Q: The target is acyl carrier protein from Pseudomonadota: MASNYDDILQKLNEHLKQFCPPEIEITPDTDLINQLAIDSVKLLNLVMEIEDEFDISVPLNALADVQTVHELANLIHQIKSAQ

The starting minibinder is: HLSGKQRKALGEALKVLIKAPSDMAAIIRLGNVVENFSEKELKAIKDMLIDYYEAEKKIAEDPAEAAKMMSKAAEVMEFFERKARRRARLAANQ

Predicted starting complex, target first:
Amino acid sequence: MASNYDDILQKLNEHLKQFCPPEIEITPDTDLINQLAIDSVKLLNLVMEIEDEFDISVPLNALADVQTVHELANLIHQIKSAQ
Amino acid sequence: HLSGKQRKALGEALKVLIKAPSDMAAIIRLGNVVENFSEKELKAIKDMLIDYYEAEKKIAEDPAEAAKMMSKAAEVMEFFERKARRRARLAANQ
């Protein structure tokens, strides 16, 4: 089964729950910084988990443009698809 | 095998990072300098960062804050080390 956007989004949500109270619903439009309070160091830790799970390398410059859960999931999907 | 320019750029990037380890611009600046460094080279840079921290700790007005900044900087270095290890592994599969 090839990874698709929905599978990536689901796994990303599982990792993101570490950063918010359990009652907070994470949606694709959720802002990583302003709503989840993910600073750059926390983002790097998340990316390390993502890189390990999907066996990919995420370019740092691409992360600078990511604001929402959807944008991060799409970036992961694009990288995985190019493999 | 670093040139004088490369060593100066590395030193400046490390100084910026330890002062603001949660600043994405500081992280990207260091990332650009060490883009092609091996895991071994990055571990050596981590030792340089520890030396900077030990010196700063002796004169710090707030040692707890200095330790917090160093801890964050160390996490950034670990990210680069793991990235270099993955890069080498992926290249070996080519």

A: Every structure, gain, loss and tie described here is a computational estimate, not a measurement.

Q: Does the mutant with glutamine in place of binder Met24 outperform the start?

A: No, it is predicted to underperform. Met24, on helix 2, rests against target Ser40, which glutamine only grazes. A polar amide may pack less well here.

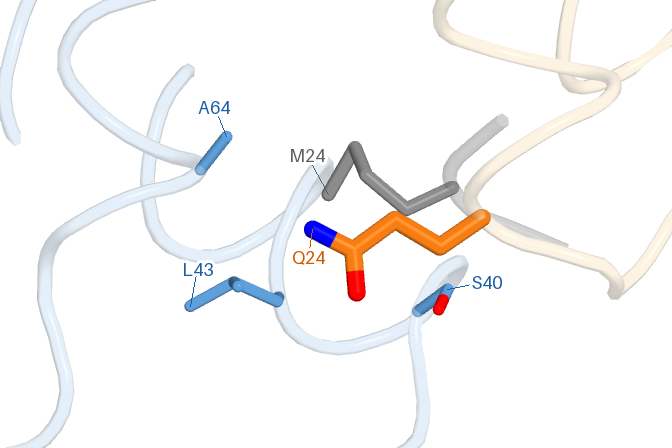
Glutamine (orange) in place of Met24 (gray), with target Ser40, Leu43 and Ala64 (blue). Throughout, dashed lines are the polar contacts of just the one model drawn; the text goes by what most predictions agree on, which may be fewer bonds.

Q: Is the target bound less tightly with glutamine in place of Glu75 and glutamate in place of Leu90?

A: No, more tightly in the prediction, and both replacements carry forward into the running best. On helix 4, Gln75 keeps glutamate's packing against target Val41 and hydrogen bond to Asn45, while position 90 has no stable contact before or after. Shedding a charge at 75 may suit this acidic target, but neither replacement is tested alone.

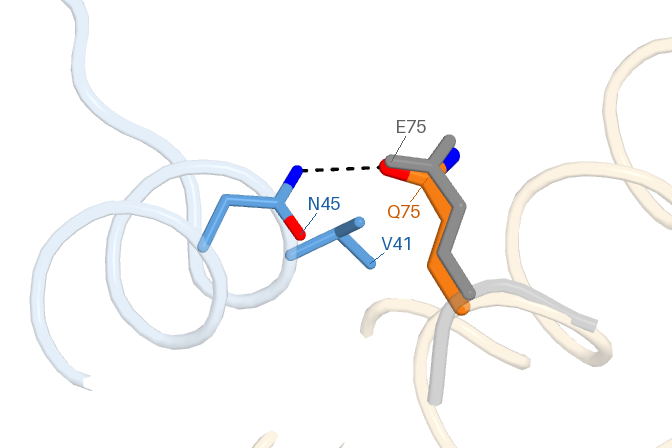
Glutamine in place of Glu75, with target Val41 and Asn45.

Q: What is the net effect of tyrosine in place of Ile27?

A: A large predicted loss. Ile27, on helix 2, nestles against target Leu44 and Leu60. The mutant cannot be placed reliably, so crowding by the larger ring is only a guess.

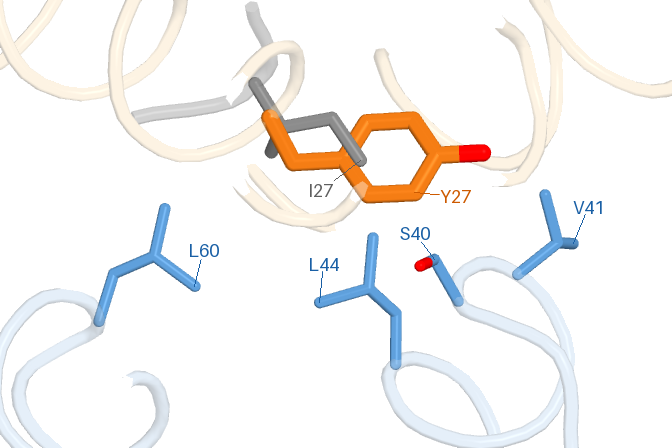
Tyrosine in place of Ile27, with target Leu44 and Leu60.

Q: Better, worse or tie for serine in place of Phe79 and methionine in place of Arg82?

A: Far worse, as modelled. Both helix 4 positions still touch target Met48, but 79 loses target Leu44 and 82 loses its salt bridge to Asp52. Reduced hydrophobic cover is a plausible cause, though either replacement could contribute.

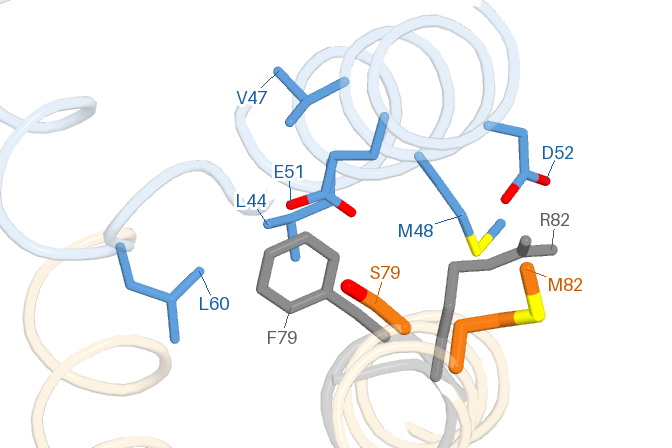
Serine in place of Phe79 and methionine in place of Arg82, with target Leu44, Met48 and Asp52.

Q: Does lysine in place of Arg86 make the binder stick better?

A: No, predicted binding worsens. Arg86, on helix 4, pairs with target Asp55 and hydrogen-bonds to the backbone of Glu51 and Ile56. Lysine keeps the Ile56 bond but moves its salt bridge to Glu51. Arginine's broad, branched tip seems to matter beyond its charge.

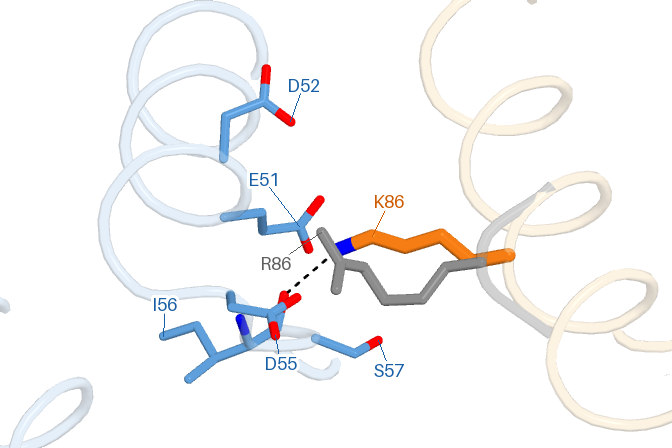
Lysine in place of Arg86, with target Glu51, Asp55 and Ile56.

Q: Gain, loss or no change from alanine in place of Phe79 and histidine in place of Arg86?

A: A large computed loss. Alanine still touches target Leu44 and Met48, but offers much less surface. Histidine reduces arginine's network to a hydrogen bond with target Asp55. Both may hurt.

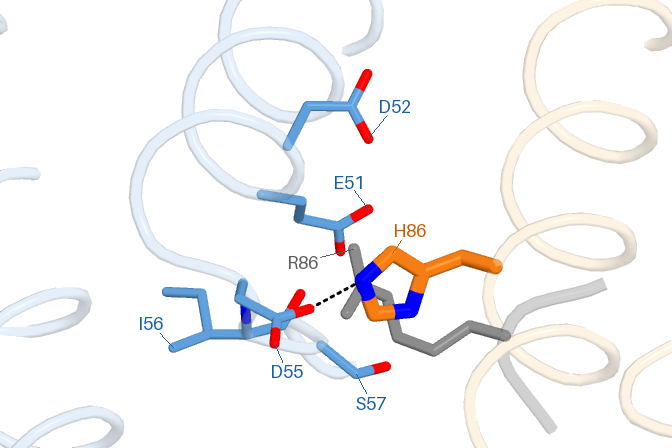
Histidine in place of Arg86, with target Glu51, Asp55 and Ile56.

Q: Does the mutant with isoleucine in place of Gln75 and arginine in place of Lys83 outperform the running best?

A: No, it is expected to underperform. Isoleucine stays against target Val41 but cannot hydrogen-bond to Asn45. Further along helix 4, arginine keeps lysine's links to target Glu51 and the Val58 backbone but loses the bond to Ser57. Either missing bond could matter.

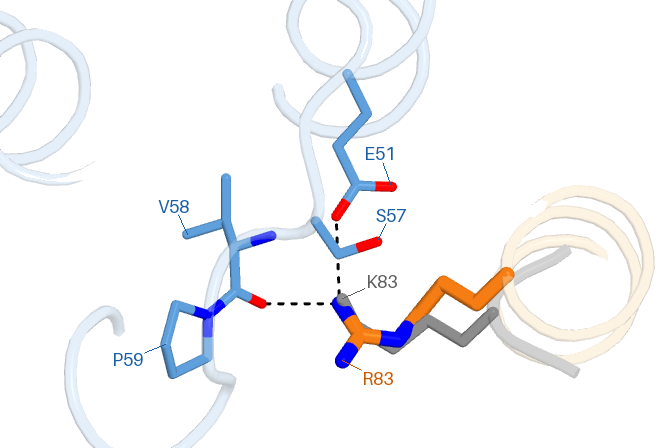
Arginine in place of Lys83, with target Glu51, Ser57 and Val58.

Q: Is the target held less tightly with phenylalanine in place of Arg89?

A: No, about equally tightly by prediction, and the running best stands. This helix 4 position gives up its salt bridge to target Asp55, which suggests that the bridge is dispensable.

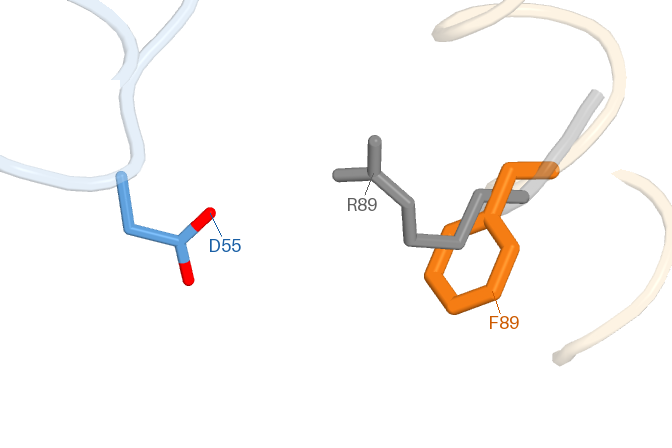
Phenylalanine in place of Arg89, with target Asp55.

Q: What is the net effect of leucine in place of Met24 and serine in place of Asn32?

A: A predicted net loss. Leucine meets target Ser40 but misses Ala64, which methionine reaches in the running best. Serine, also on helix 2, drops a faint contact with target Asn61. Methionine's length may help, but the effects are not separated.

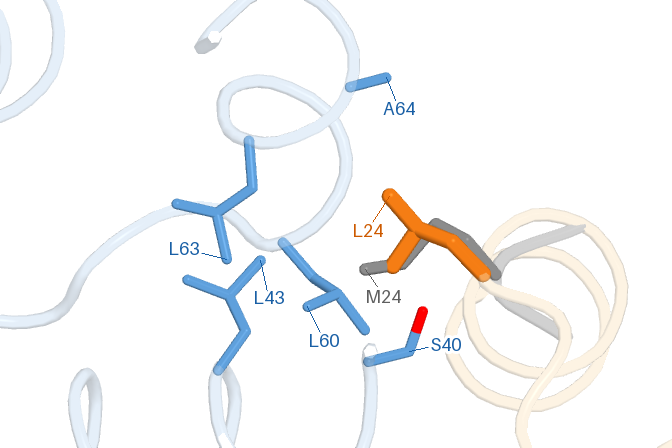
Leucine in place of Met24, with target Ser40 and Ala64.

Q: Better, worse or tie for aspartate in place of Ser22 and tyrosine in place of Phe79?

A: A computed tie, so neither is kept. Loop position 22 retains its backbone hydrogen bond to target Ser40, although aspartate brings a like charge near target Asp39. Tyrosine preserves packing against target Leu44 and Met48 and adds Leu60. Both may be tolerated, or their effects may cancel.

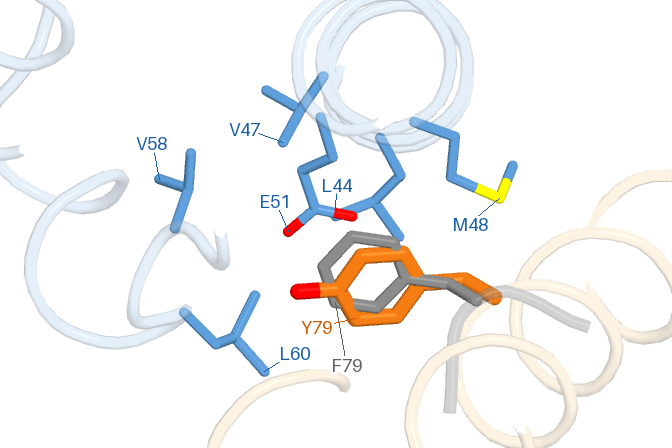
Tyrosine in place of Phe79, with target Leu44, Met48 and Leu60.

Q: Does binding improve with tyrosine in place of both Ile28 and Phe79?

A: No, it is predicted to be much worse. On helix 2, Tyr28 keeps isoleucine's contact with target Leu60 and adds Ala64. Tyr79 again reaches Leu60, while binder Ile27 loses it. Since Tyr79 also appears in a tie, bulk at 28 is the likelier problem, alone or in combination.

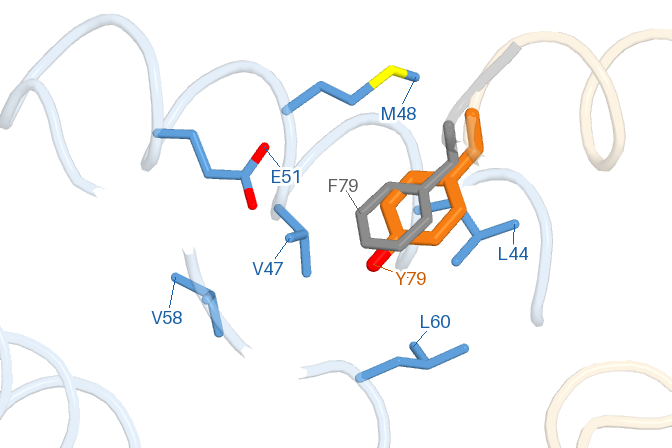
Tyrosine in place of Phe79, with target Leu44, Met48 and Leu60.

Q: Gain, loss or no change from leucine in place of both Ile27 and Phe80?

A: A large modelled loss. Leu27 still meets target Leu44, but both it and Leu80, on helix 4, let go of target Leu60. This patch appears to need particular shapes as well as hydrophobicity.

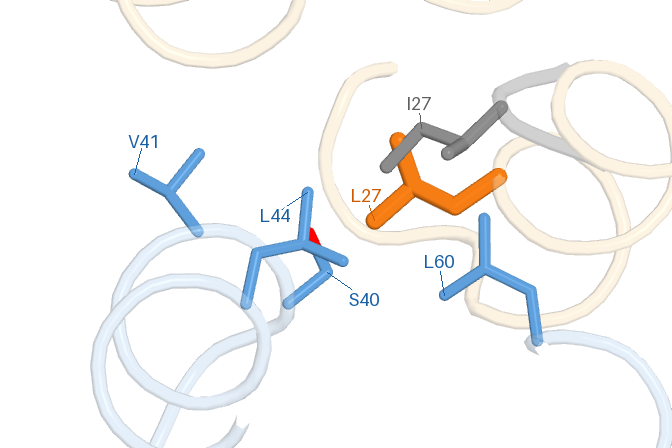
Leucine in place of Ile27, with target Leu44 and Leu60.

Q: Does the mutant with phenylalanine in place of Arg82 and isoleucine in place of Arg86 outperform the running best?

A: No, its predicted binding falls far short. Phenylalanine lies against target Met48, Glu51 and Asp52, while isoleucine merely brushes Glu51. Both arginines' salt bridges and Arg86's backbone bonds vanish, probably leaving this acidic patch poorly matched.

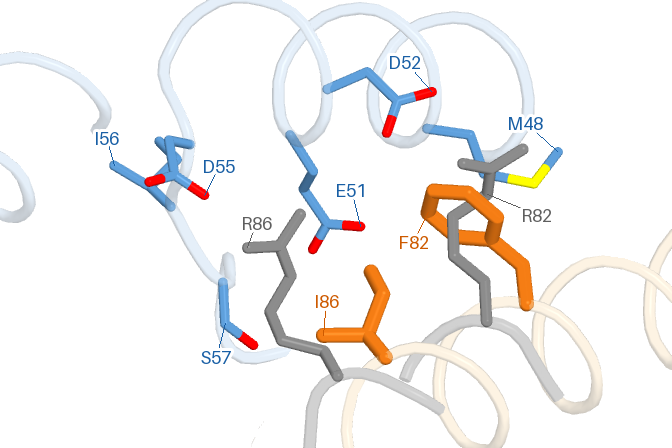
Phenylalanine in place of Arg82 and isoleucine in place of Arg86, with target Glu51, Asp52 and Asp55.

Q: Is the target bound less tightly with aspartate in place of Ser22 and histidine in place of Asn32?

A: No, computed binding is about equal, and neither carries forward. The backbone bond to target Ser40 survives despite nearby Asp39, and losing the light touch on target Asn61 seems to cost little.

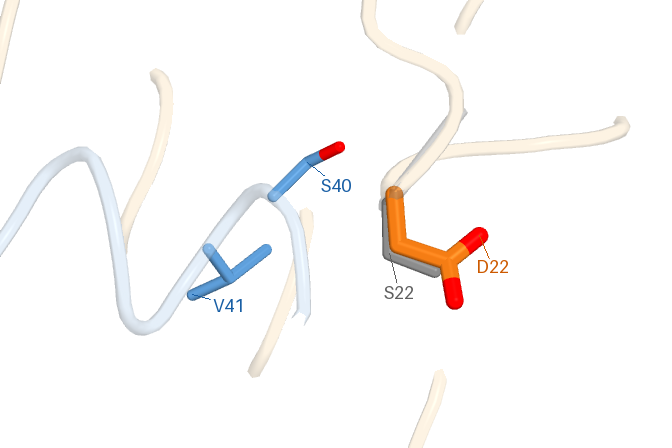
Aspartate in place of Ser22, with target Ser40 and Val41.

Q: What is the net effect of threonine in place of Met24 and tryptophan in place of Ile28?

A: A large predicted loss. The original residues cover target Ser40, Ala64 and Leu60. Shortening one and enlarging the other may spoil the fit, but the mutant's placement is too uncertain to tell.

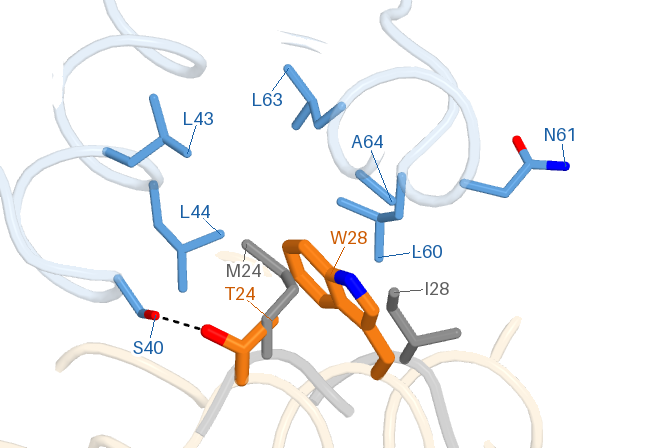
Threonine in place of Met24 and tryptophan in place of Ile28, with target Ser40, Leu60 and Ala64.

Q: Better, worse or tie for arginine in place of Ile27 and tryptophan in place of Arg82?

A: Far worse by prediction, with no trustworthy structure to explain it. Arginine would bring charge to target Leu44 and Leu60, and tryptophan cannot reproduce the salt bridge to target Asp52.

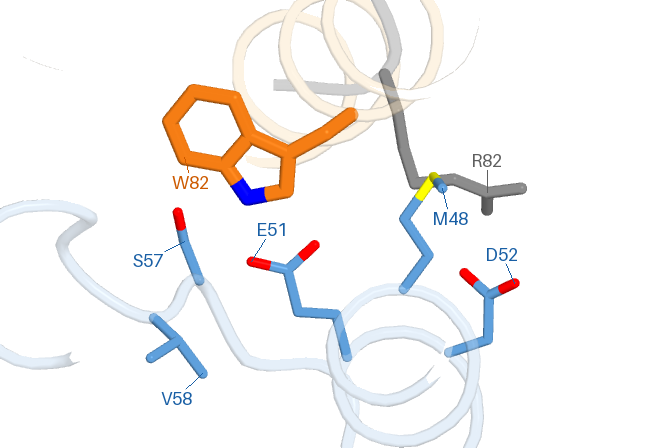
Tryptophan in place of Arg82, laid onto the earlier design's pose, with target Met48, Glu51 and Asp52.

Q: Does phenylalanine in place of Gln75 make the binder stick better?

A: No, modelled binding worsens. The ring spreads across target Val41, Leu44, Asn45 and Met48 but forfeits the hydrogen bond to Asn45, and binder Ile27 slips off target Leu60. The added packing apparently does not compensate.

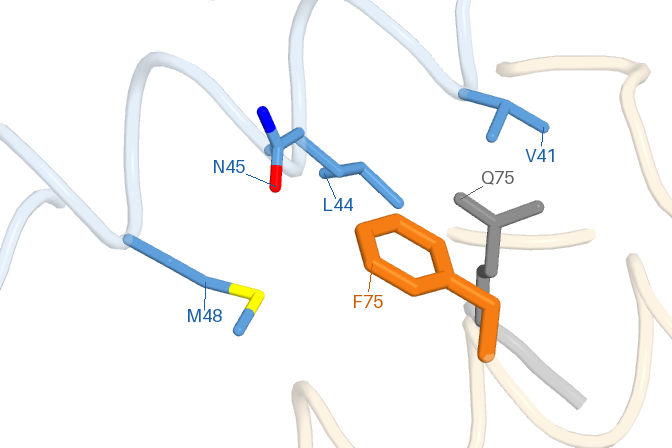
Phenylalanine in place of Gln75, with target Val41, Leu44, Asn45 and Met48.

Q: Gain, loss or no change from arginine in place of Lys72 and threonine in place of Arg82?

A: A large predicted loss. On helix 4, position 72 loosens against target Val41, and threonine keeps target Met48 but loses Asp52. Binder Gln75 and Arg86 also lose hydrogen bonds to target Asn45 and Ile56 respectively, suggesting a disturbance along the helix.

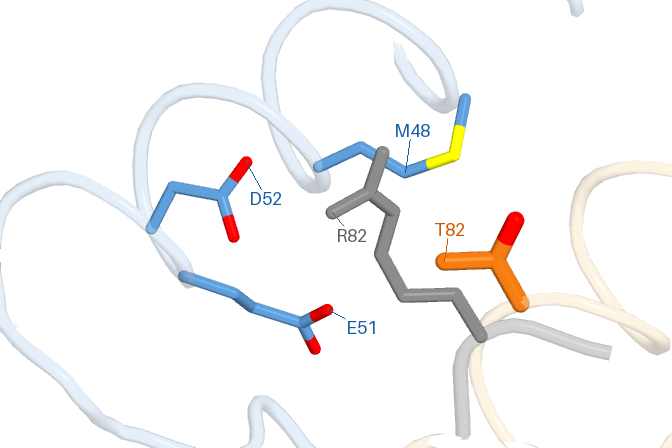
Threonine in place of Arg82, with target Met48, Glu51 and Asp52.

Q: Does the mutant with histidine in place of Arg82 outperform the running best?

A: Yes, it is predicted to, and it becomes the running best. Histidine stays against target Met48 and trades the Asp52 salt bridge for a hydrogen bond to Glu51. Binder Lys83 and Arg86 now also press against Glu51. A closer fit there may outweigh contacts lost elsewhere.

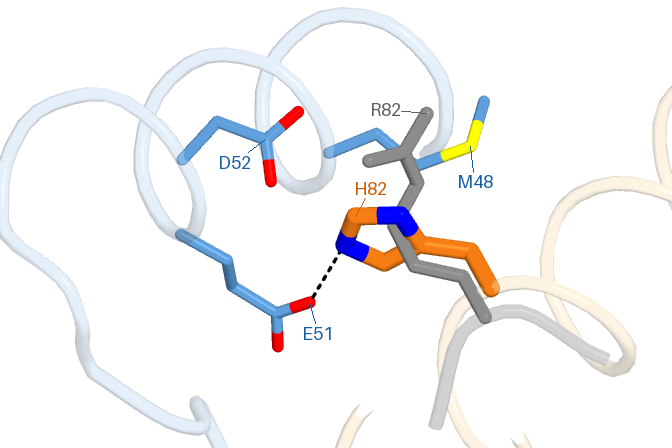
Histidine in place of Arg82, with target Met48, Glu51 and Asp52.

Q: Which design is best overall?

A: The one carrying Gln75, His82 and Glu90, predicted to bind far better than the start, with a confidently modelled interface: HLSGKQRKALGEALKVLIKAPSDMAAIIRLGNVVENFSEKELKAIKDMLIDYYEAEKKIAEDPAEAAKMMSKAAQVMEFFEHKARRRAREAANQ

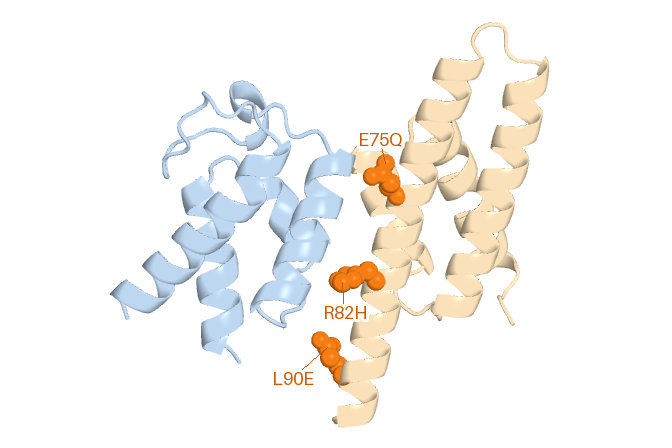
The whole final complex, with the target pale blue, the binder pale orange and side chains that differ from the start as orange spheres.

Q: What does this target want from a binder?

A: The predictions favor well-fitted hydrophobic side chains around target Leu44, Met48 and Leu60: isoleucine at binder positions 27 and 28 and aromatic rings at 79 and 80, with Met24 alongside. They favor glutamine at 75 for target Asn45, and binder His82, Lys83 and Arg86 for the acidic patch and neighboring backbone from target Glu51 to Val58. Binder positions 22, 32 and 89 appear more forgiving.

They disfavor large rings at 27 or 28, small residues at 79, nonpolar ones at 75 and replacing Arg86, even with lysine, though several of these preferences rest on paired replacements.